Nanobody design against a bacterial response regulatory domain

The target was a bacterial protein containing a response regulatory domain. Its sequence: MKVLLIDDDKAVNFFNQHVVIKHNSFEHIKTVQSGQEGLTFLSKVELGEATKPDLIFLDINMPAMNGWEFLDEYEKMCPDFRKDIKVIILSSSSNPEHVNKTIQNYKVIDFINKPLSFDILDNVLKVYNNVLSTSTQNNPLV

The binder was a nanobody, numbered sequentially along its chain rather than by an antibody scheme. Its starting sequence: EVQLVESGGGVVQPGGSLRLSCVASRIPVRLLSMAWYRQTPGNQRDWLATIFFSGITGYADSVKGRFTVSRDNAKNTVYLQMNSLRPEDTALYYCRDEFLEYWGQGTLVTVSS

Predicted starting complex, target first:
């Protein structure tokens, strides 16, 4: 599973990147330190100039372009490009107003407290694999 | 296919309580991000509450403090506990898997004297 990390905090990014790499079931493809850098990278992916992520971990509280402003611009990109990319919000706190605003306005698959951990990545992997198993292949579950 | 089956709807007096259940098949609810919506005739479905697979929850302002979303992994069920019910809570209630975007069939809640 190919991963893009978007967070303005260099120390958080360094730690989360290390966790993704050490987990060994994920491919870290890019870490960026701003929403604008994230959009620039995804524009290159859309042009075929960079590897497409399966999963974006997105911080909300970023200077210049916060996570909601990033999502506003991201959702202007082609729906066919976005349909296979999943977004998970990383936050330092579970502010109810932030959770509610995000759910009401944007398509994200989860809201998780940072930093990342192996347990968090294991759960994400299980969710992603189960979704692929139930939607794209036969379902011999029993 | 993941199937979602709601139950627990019925007729209740104002100020009463009701617990809705959403049973999931083929996937453990611990791995799902599940939401409750409601709909009255001629209107869009309104978001009420979400429980993410992380365990974080969110609520619409119209139900905050009265409704609680929870899950029981052993029973593979997500619940909506509804307290202090009002006539305006009368609606068809749906659970939804936010990732697969599957809807249940709905369960009717009527709040009337």
């Amino acid at each position: 599973m190919k991963v893009l990390l978007i967070d303005d905090d260099k120390a958080v990014n360094f730690f989360n990147q290390h966790v993704v790499i050490k987990h060994n079931s994920f491919e870290h493809i890019k870490t960026v330190q701003s929403g604008q850098e994230g959009l620039t990278f995804l524009s290159k992916v859309e042009l075929g100039e960079a590897t497409k992520p399966d999963l974006i971990f997105l911080d909300i509280n970023m200077p210049a372009m916060n996570g909601w402003e990033f999502l506003d611009e991201y959702e202007k990109m082609c729906p066919d490009f976005r349909k296979d990319i999943k977004v998970i919000i990383l936050s330092s706190s579970s502010n109810p107003e932030h959770v509610n605003k995000t759910i009401q306005n944007y398509k994200v698959i989860d809201f998780i407290n940072k930093p990342l951990s192996f347990d968090i990545l294991d759960n994400v992997l299980k969710v992603y694999n189960n979704v692929l198993s139930t939607s794209t292949q036969n379902n011999p579950l029993v | 296919e993941v199937q979602l089956v709601e139950s627990g709807g019925g007729v209740v007096q104002p100020g009463g309580s009701l617990r809705l259940s959403c049973v999931a098949s083929r996937i453990p609810v611990r791995l799902l991000s599940m939401a409750w919506y409601r709909q009255t005739p001629g209107n869009q479905r309104d978001w009420l509450a979400t429980i993410f697979f992380s365990g974080i929850t969110g609520y619409a302002d119209s139900v905050k403090g009265r409704f609680t979303v929870s899950r029981d992994n052993a029973k593979n069920t997500v619940y909506l506990q509804m307290n202090s019910l009002r006539p305006e809570d009368t609606a068809l209630y749906y659970c939804r898997d936010e990732f697969l975007e599957y809807w249940g069939q709905g369960t009717l809640v009527t709040v009337s004297s």

The site lay toward the target's C-terminus, across a helix spanning roughly P96 to Q104, a loop from Y106 to I109, a strand from D110 to N113 and a second helix from about N123 to S135. All structures and outcomes here came from computational prediction of the interface, and none was measured. Each variant was made from the best design so far, called the template, and compared with it.

The first variant combined F53P in CDR2 with F99I in CDR3. Neither phenylalanine had assignable contacts, because the starting design could not be placed reliably on the target. Predicted affinity increased greatly, and the variant became the template. P53 rested against the target's D110 and V127, and I99 against its V131. Smaller nonpolar residues may have fitted where aromatic rings could not, though the two effects were not separated.

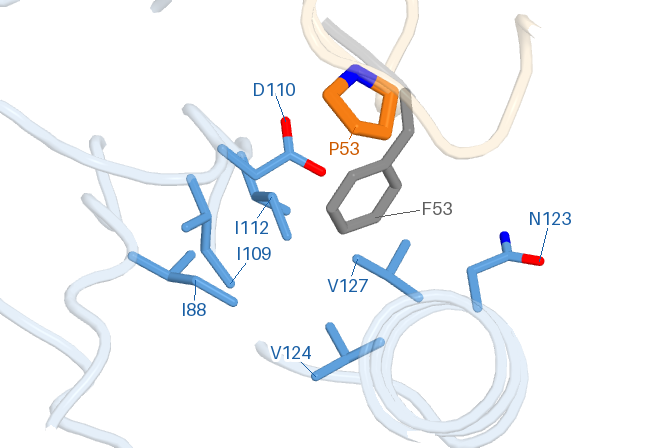
F53P beside target residues D110, I112 and V127, with the old side chain gray, the new one orange and the target's residues blue. Each close-up shows one of several predicted models, with close polar atoms joined by dashes; the text counts only contacts that most of the models share.

T50A in CDR2 was paired with I99V. T50 had touched the target's I103, and I99 its V131. The modelled outcome for target engagement was a loss, and the template stayed. Both smaller residues kept those partners, with V99 also reaching I109. The binder's I27, L32 and L100 all left V131, however, and L100 moved to T134. Looser packing around V131 may have been the cost.

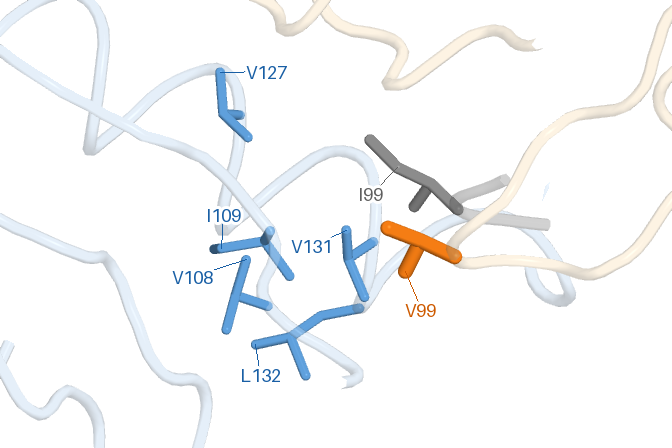
I99V with target residues I109, V127 and V131.

L31R and S33D both changed CDR1, where L31 had lain against the target's K126, V127 and N130 and S33 had grazed its I109. The pair was predicted to make a far poorer binder and was not kept. No reliable pose emerged. Arginine near the target's K126 and aspartate near its D110 could each have met a like charge.

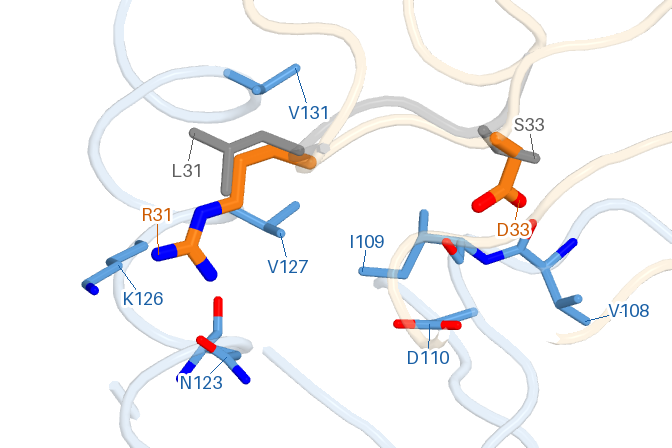
L31R and S33D, laid onto the earlier design's pose, with target residues I109, D110, K126 and V127.

F52L in CDR2 came with L100R in CDR3. F52 had spanned the target's I103, V108, D110 and F111, while L100 touched V131. Computed affinity fell steeply relative to the template, which was retained. The complex could no longer be modelled with confidence. Leucine probably covered less of that broad, mostly nonpolar patch, and arginine was an unlikely partner for valine, so either could have contributed.

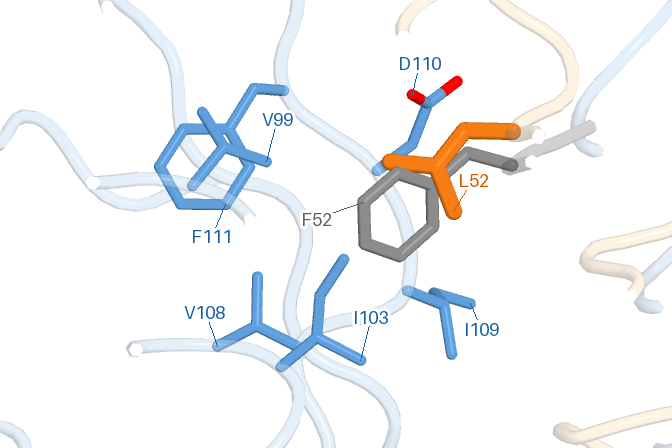
F52L with target residues I103, V108, D110 and F111.

P53Y alone replaced the proline that sat against the target's D110 and V127. The predicted result was a large loss of engagement, so proline stayed. Like the starting design with its phenylalanine here, this variant had no dependable pose. The position seemed to lack room for an aromatic ring, or to need proline's restraint on the loop.

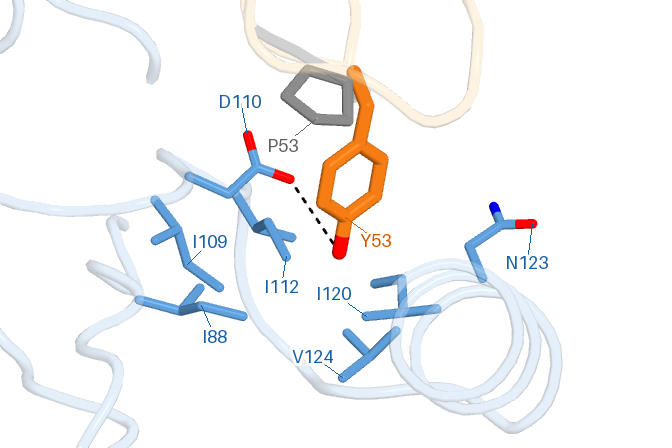
P53Y with target residues D110, I112, N123 and V124.

G58K in CDR2 was combined with L100A. G58 had only skimmed the target's V99, N100 and I103, and the binder's L100 had touched V131. The variant was predicted to bind far more weakly and was set aside. K58 met the target's V99 and F111, A100 found no stable partner, and the pose shifted. The binder's I99 gained I109, but I27 and L32 lost V131 and I56 lost S94. A long side chain in glycine's place may have displaced the binder while alanine removed nonpolar packing.

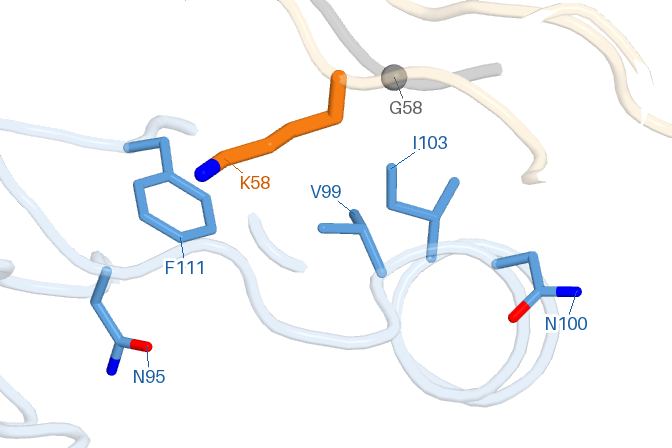
G58K with target residues V99, N100, I103 and F111.

R30N in CDR1 accompanied S54K in CDR2. R30 had sat near the like charge of the target's K126. S54 had hydrogen-bonded to the target's D110 through both backbone and side chain, and also to the backbone of F111. Predicted affinity dropped sharply, leaving the template in place. Neither new residue held a consistent contact, although the binder's I99 gained I109. Losing the serine's hydrogen bonds probably outweighed any relief from charge repulsion.

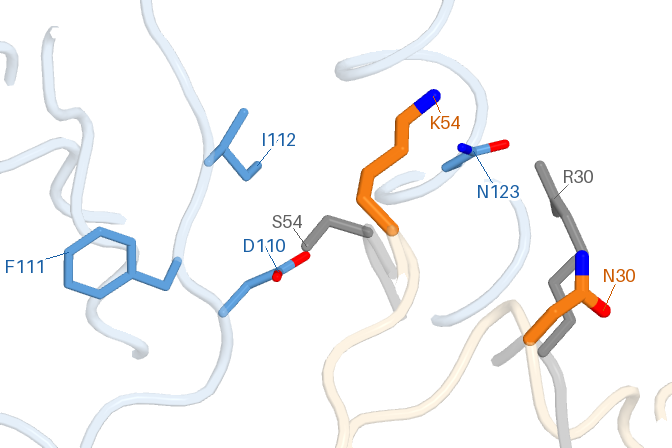
S54K and R30N, with target residues D110, F111 and I112.

T50V and I99Y altered the binder residues that touched the target's I103 and V131, respectively. Modelled engagement declined, and neither was carried forward. V50 still met I103, as the binder's E98 now did. Y99 left V131 to lie among the target's K86, K107, V108, I109 and L132, hydrogen-bonding to K86 and, through its backbone, to K107. Elsewhere, the binder's W47, I56 and Y59 lost their contacts with the target's Q104, V99 and N100, respectively. The tyrosine may have won local contacts at the expense of the fit along that helix.

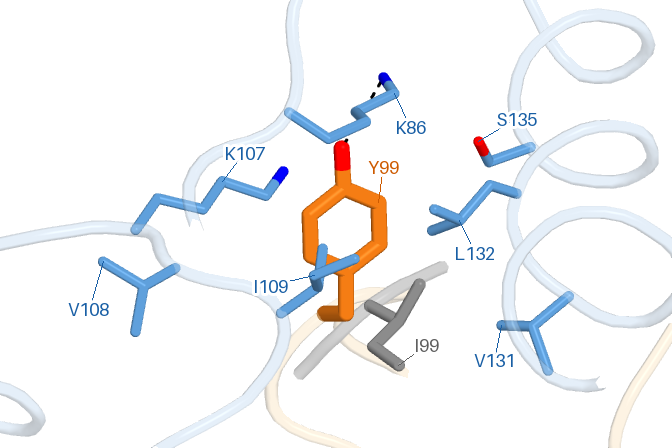
I99Y with target residues K86, K107, I109 and L132.

S54N and I56N changed the serine bonded to the target's D110 and F111 and the isoleucine lying against its S94, V99, F111 and I112. Together they were predicted to leave a much poorer binder, and both were dropped. The variant had no reliable placement. Asparagine may have been too long to reproduce serine's bonds and too polar for isoleucine's patch.

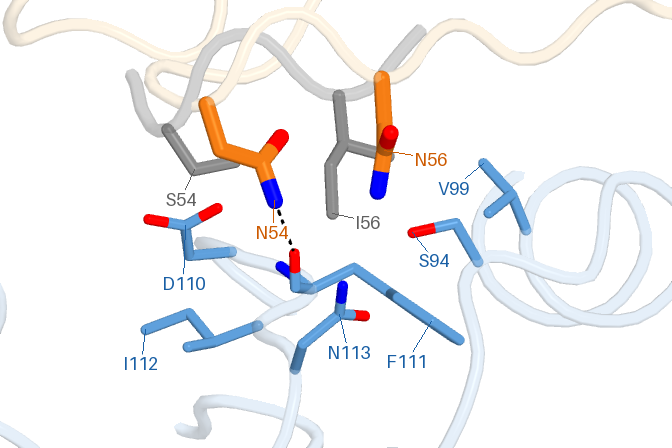
I56N and S54N with target residues V99, D110, F111 and I112.

S54E changed only that serine, with its hydrogen bonds to the target's D110 and F111. Computed affinity decreased greatly, so the template was unchanged. Again no convincing pose formed. Repulsion from D110 was possible, but variants carrying lysine or asparagine had also fared badly, suggesting that serine's small size and hydroxyl geometry mattered beyond charge.

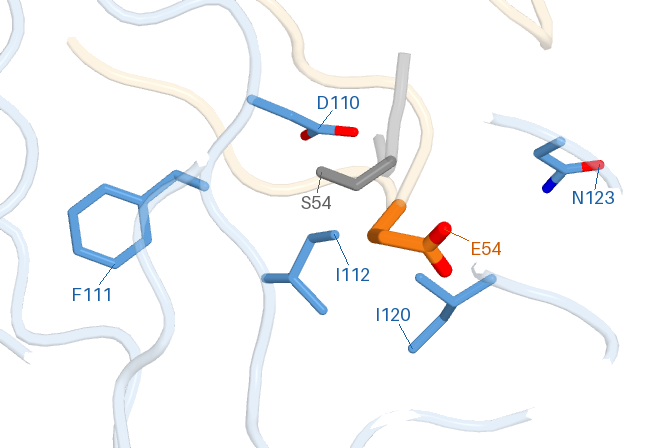
S54E with target residues D110, F111 and N123.

L32S replaced a CDR1 leucine that had touched the target's V131. The predicted outcome was an improvement, and this variant became the template. S32 hydrogen-bonded to the target's N130, as did the backbone of L31, while P28 settled against it. S33 also bonded to the backbone of the target's I109. The binder's I27 and L100 left V131, and I56 left S94. The smaller polar residue apparently let CDR1 settle around N130, which more than repaid the lost packing.

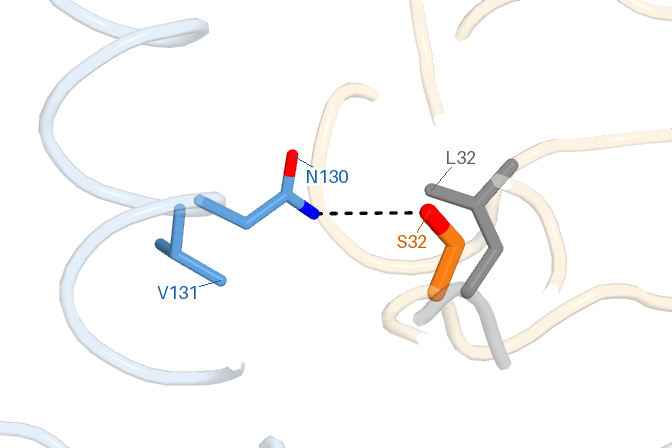
L32S with target residues N130 and V131.

P53G was paired with L100K. P53 had rested on the target's D110 and V127, and L100 by now lay on T134 and S135. The variant was expected to bind much less well than the template and was discarded. G53 only brushed D110, while K100 bonded to the backbone of the target's N130 and S133. P28 and S32 lost N130, and S33 lost its bond to I109. Glycine may have loosened CDR2, or lysine may have disturbed CDR1's hold on N130.

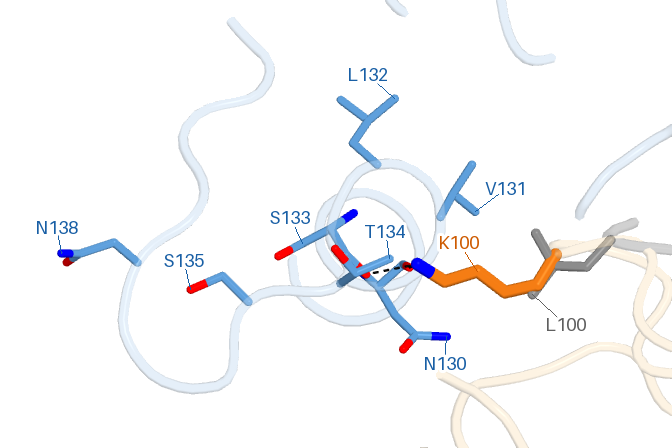
L100K with target residues N130, S133, T134 and S135.

S33K in CDR1 came with T57I in CDR2. S33 had bonded to the backbone of the target's I109, and T57 had made marginal contact with its V99. Predicted affinity increased, and both mutations entered the template. K33 bonded to the backbone of V108 instead, while I57 remained at the fringe of V99. The binder's F52 lost V108, and Y102 lost a hydrogen bond to N138. Lysine's reach may have suited the target's loop backbone, but the contacts did not clearly explain the gain, and neither mutation was tested alone.

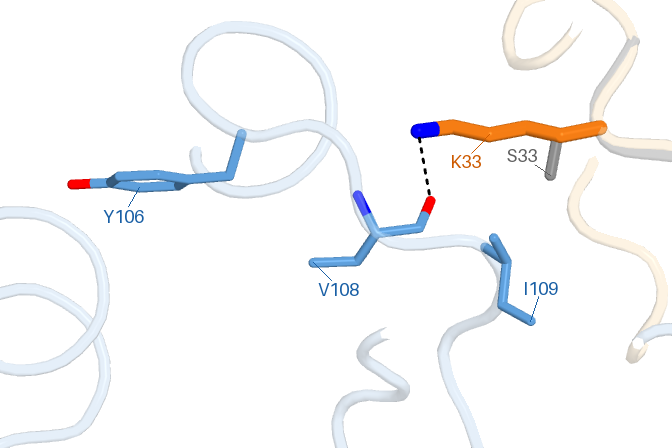
S33K with target residues Y106, V108 and I109.

L31P replaced the leucine that lay against the target's K126, V127 and N130 and bonded to N130 through its backbone. The computed outcome was a loss of engagement, and leucine was retained. P31 touched only K126, and P28 and S32 both lost N130. Proline has no backbone NH and restricts loop shape, which probably disrupted the arrangement around N130.

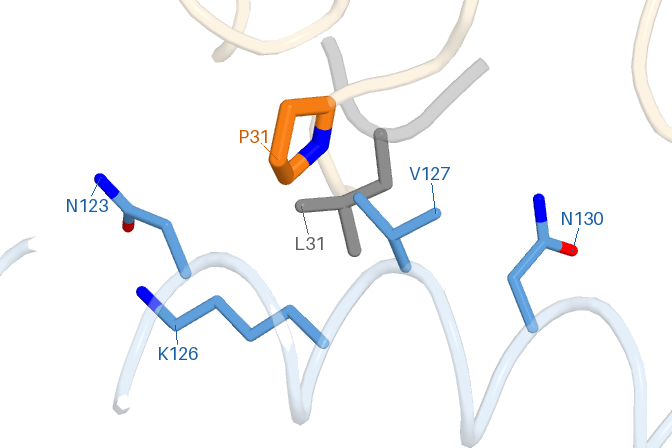
L31P with target residues K126, V127 and N130.

Y102A shortened a CDR3 residue that had no persistent contact with the target. It was predicted to leave binding about unchanged, and the template stayed. Alanine made no stable contact either, suggesting that this side chain contributed little to the interface.

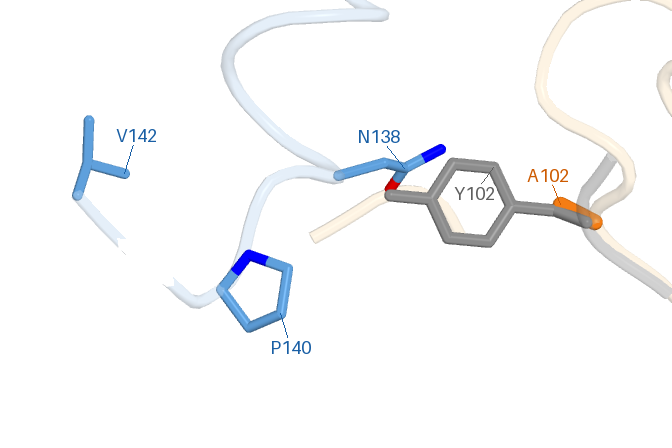
Y102A with target residues N138, P140 and V142.

The best design overall carried L32S, S33K, F53P, T57I and F99I. It had a confidently modelled interface and was predicted to bind far better than the start. Its sequence: EVQLVESGGGVVQPGGSLRLSCVASRIPVRLSKMAWYRQTPGNQRDWLATIFPSGIIGYADSVKGRFTVSRDNAKNTVYLQMNSLRPEDTALYYCRDEILEYWGQGTLVTVSS

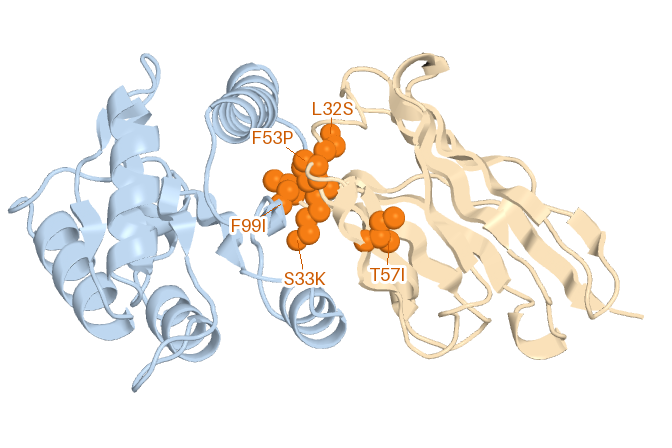
The whole final complex, with the target pale blue, the binder pale orange and side chains that differ from the start as orange spheres.

The predictions favored a CDR2 fitted closely to the target's strand, with compact, rigid P53 against D110 and V127 and small S54 hydrogen-bonding to D110 and F111. Around them, the binder's F52, I56, T50 and framework W47 covered the target's nonpolar V99, I103 and F111, and Y59 bonded through its backbone to the target's N100. In CDR1, the models favored leucine at 31 and a small polar residue at 32 to engage the target's N130, with K33, introduced alongside I57, reaching the V108 backbone. In CDR3, the preferred design placed aliphatic I99 against the target's I109 and V131 and L100 against its T134, while E101 formed a salt bridge with its K107.

The clearest things to avoid, each predicted to weaken binding on its own, were tyrosine at binder position 53, glutamate at 54 and proline at 31. Paired mutations also argued, less firmly, against other larger residues at 54, a smaller one at 52, a polar one at 56, a long one at 58, aspartate at 33, arginine at 31, and replacing T50, I99 or L100.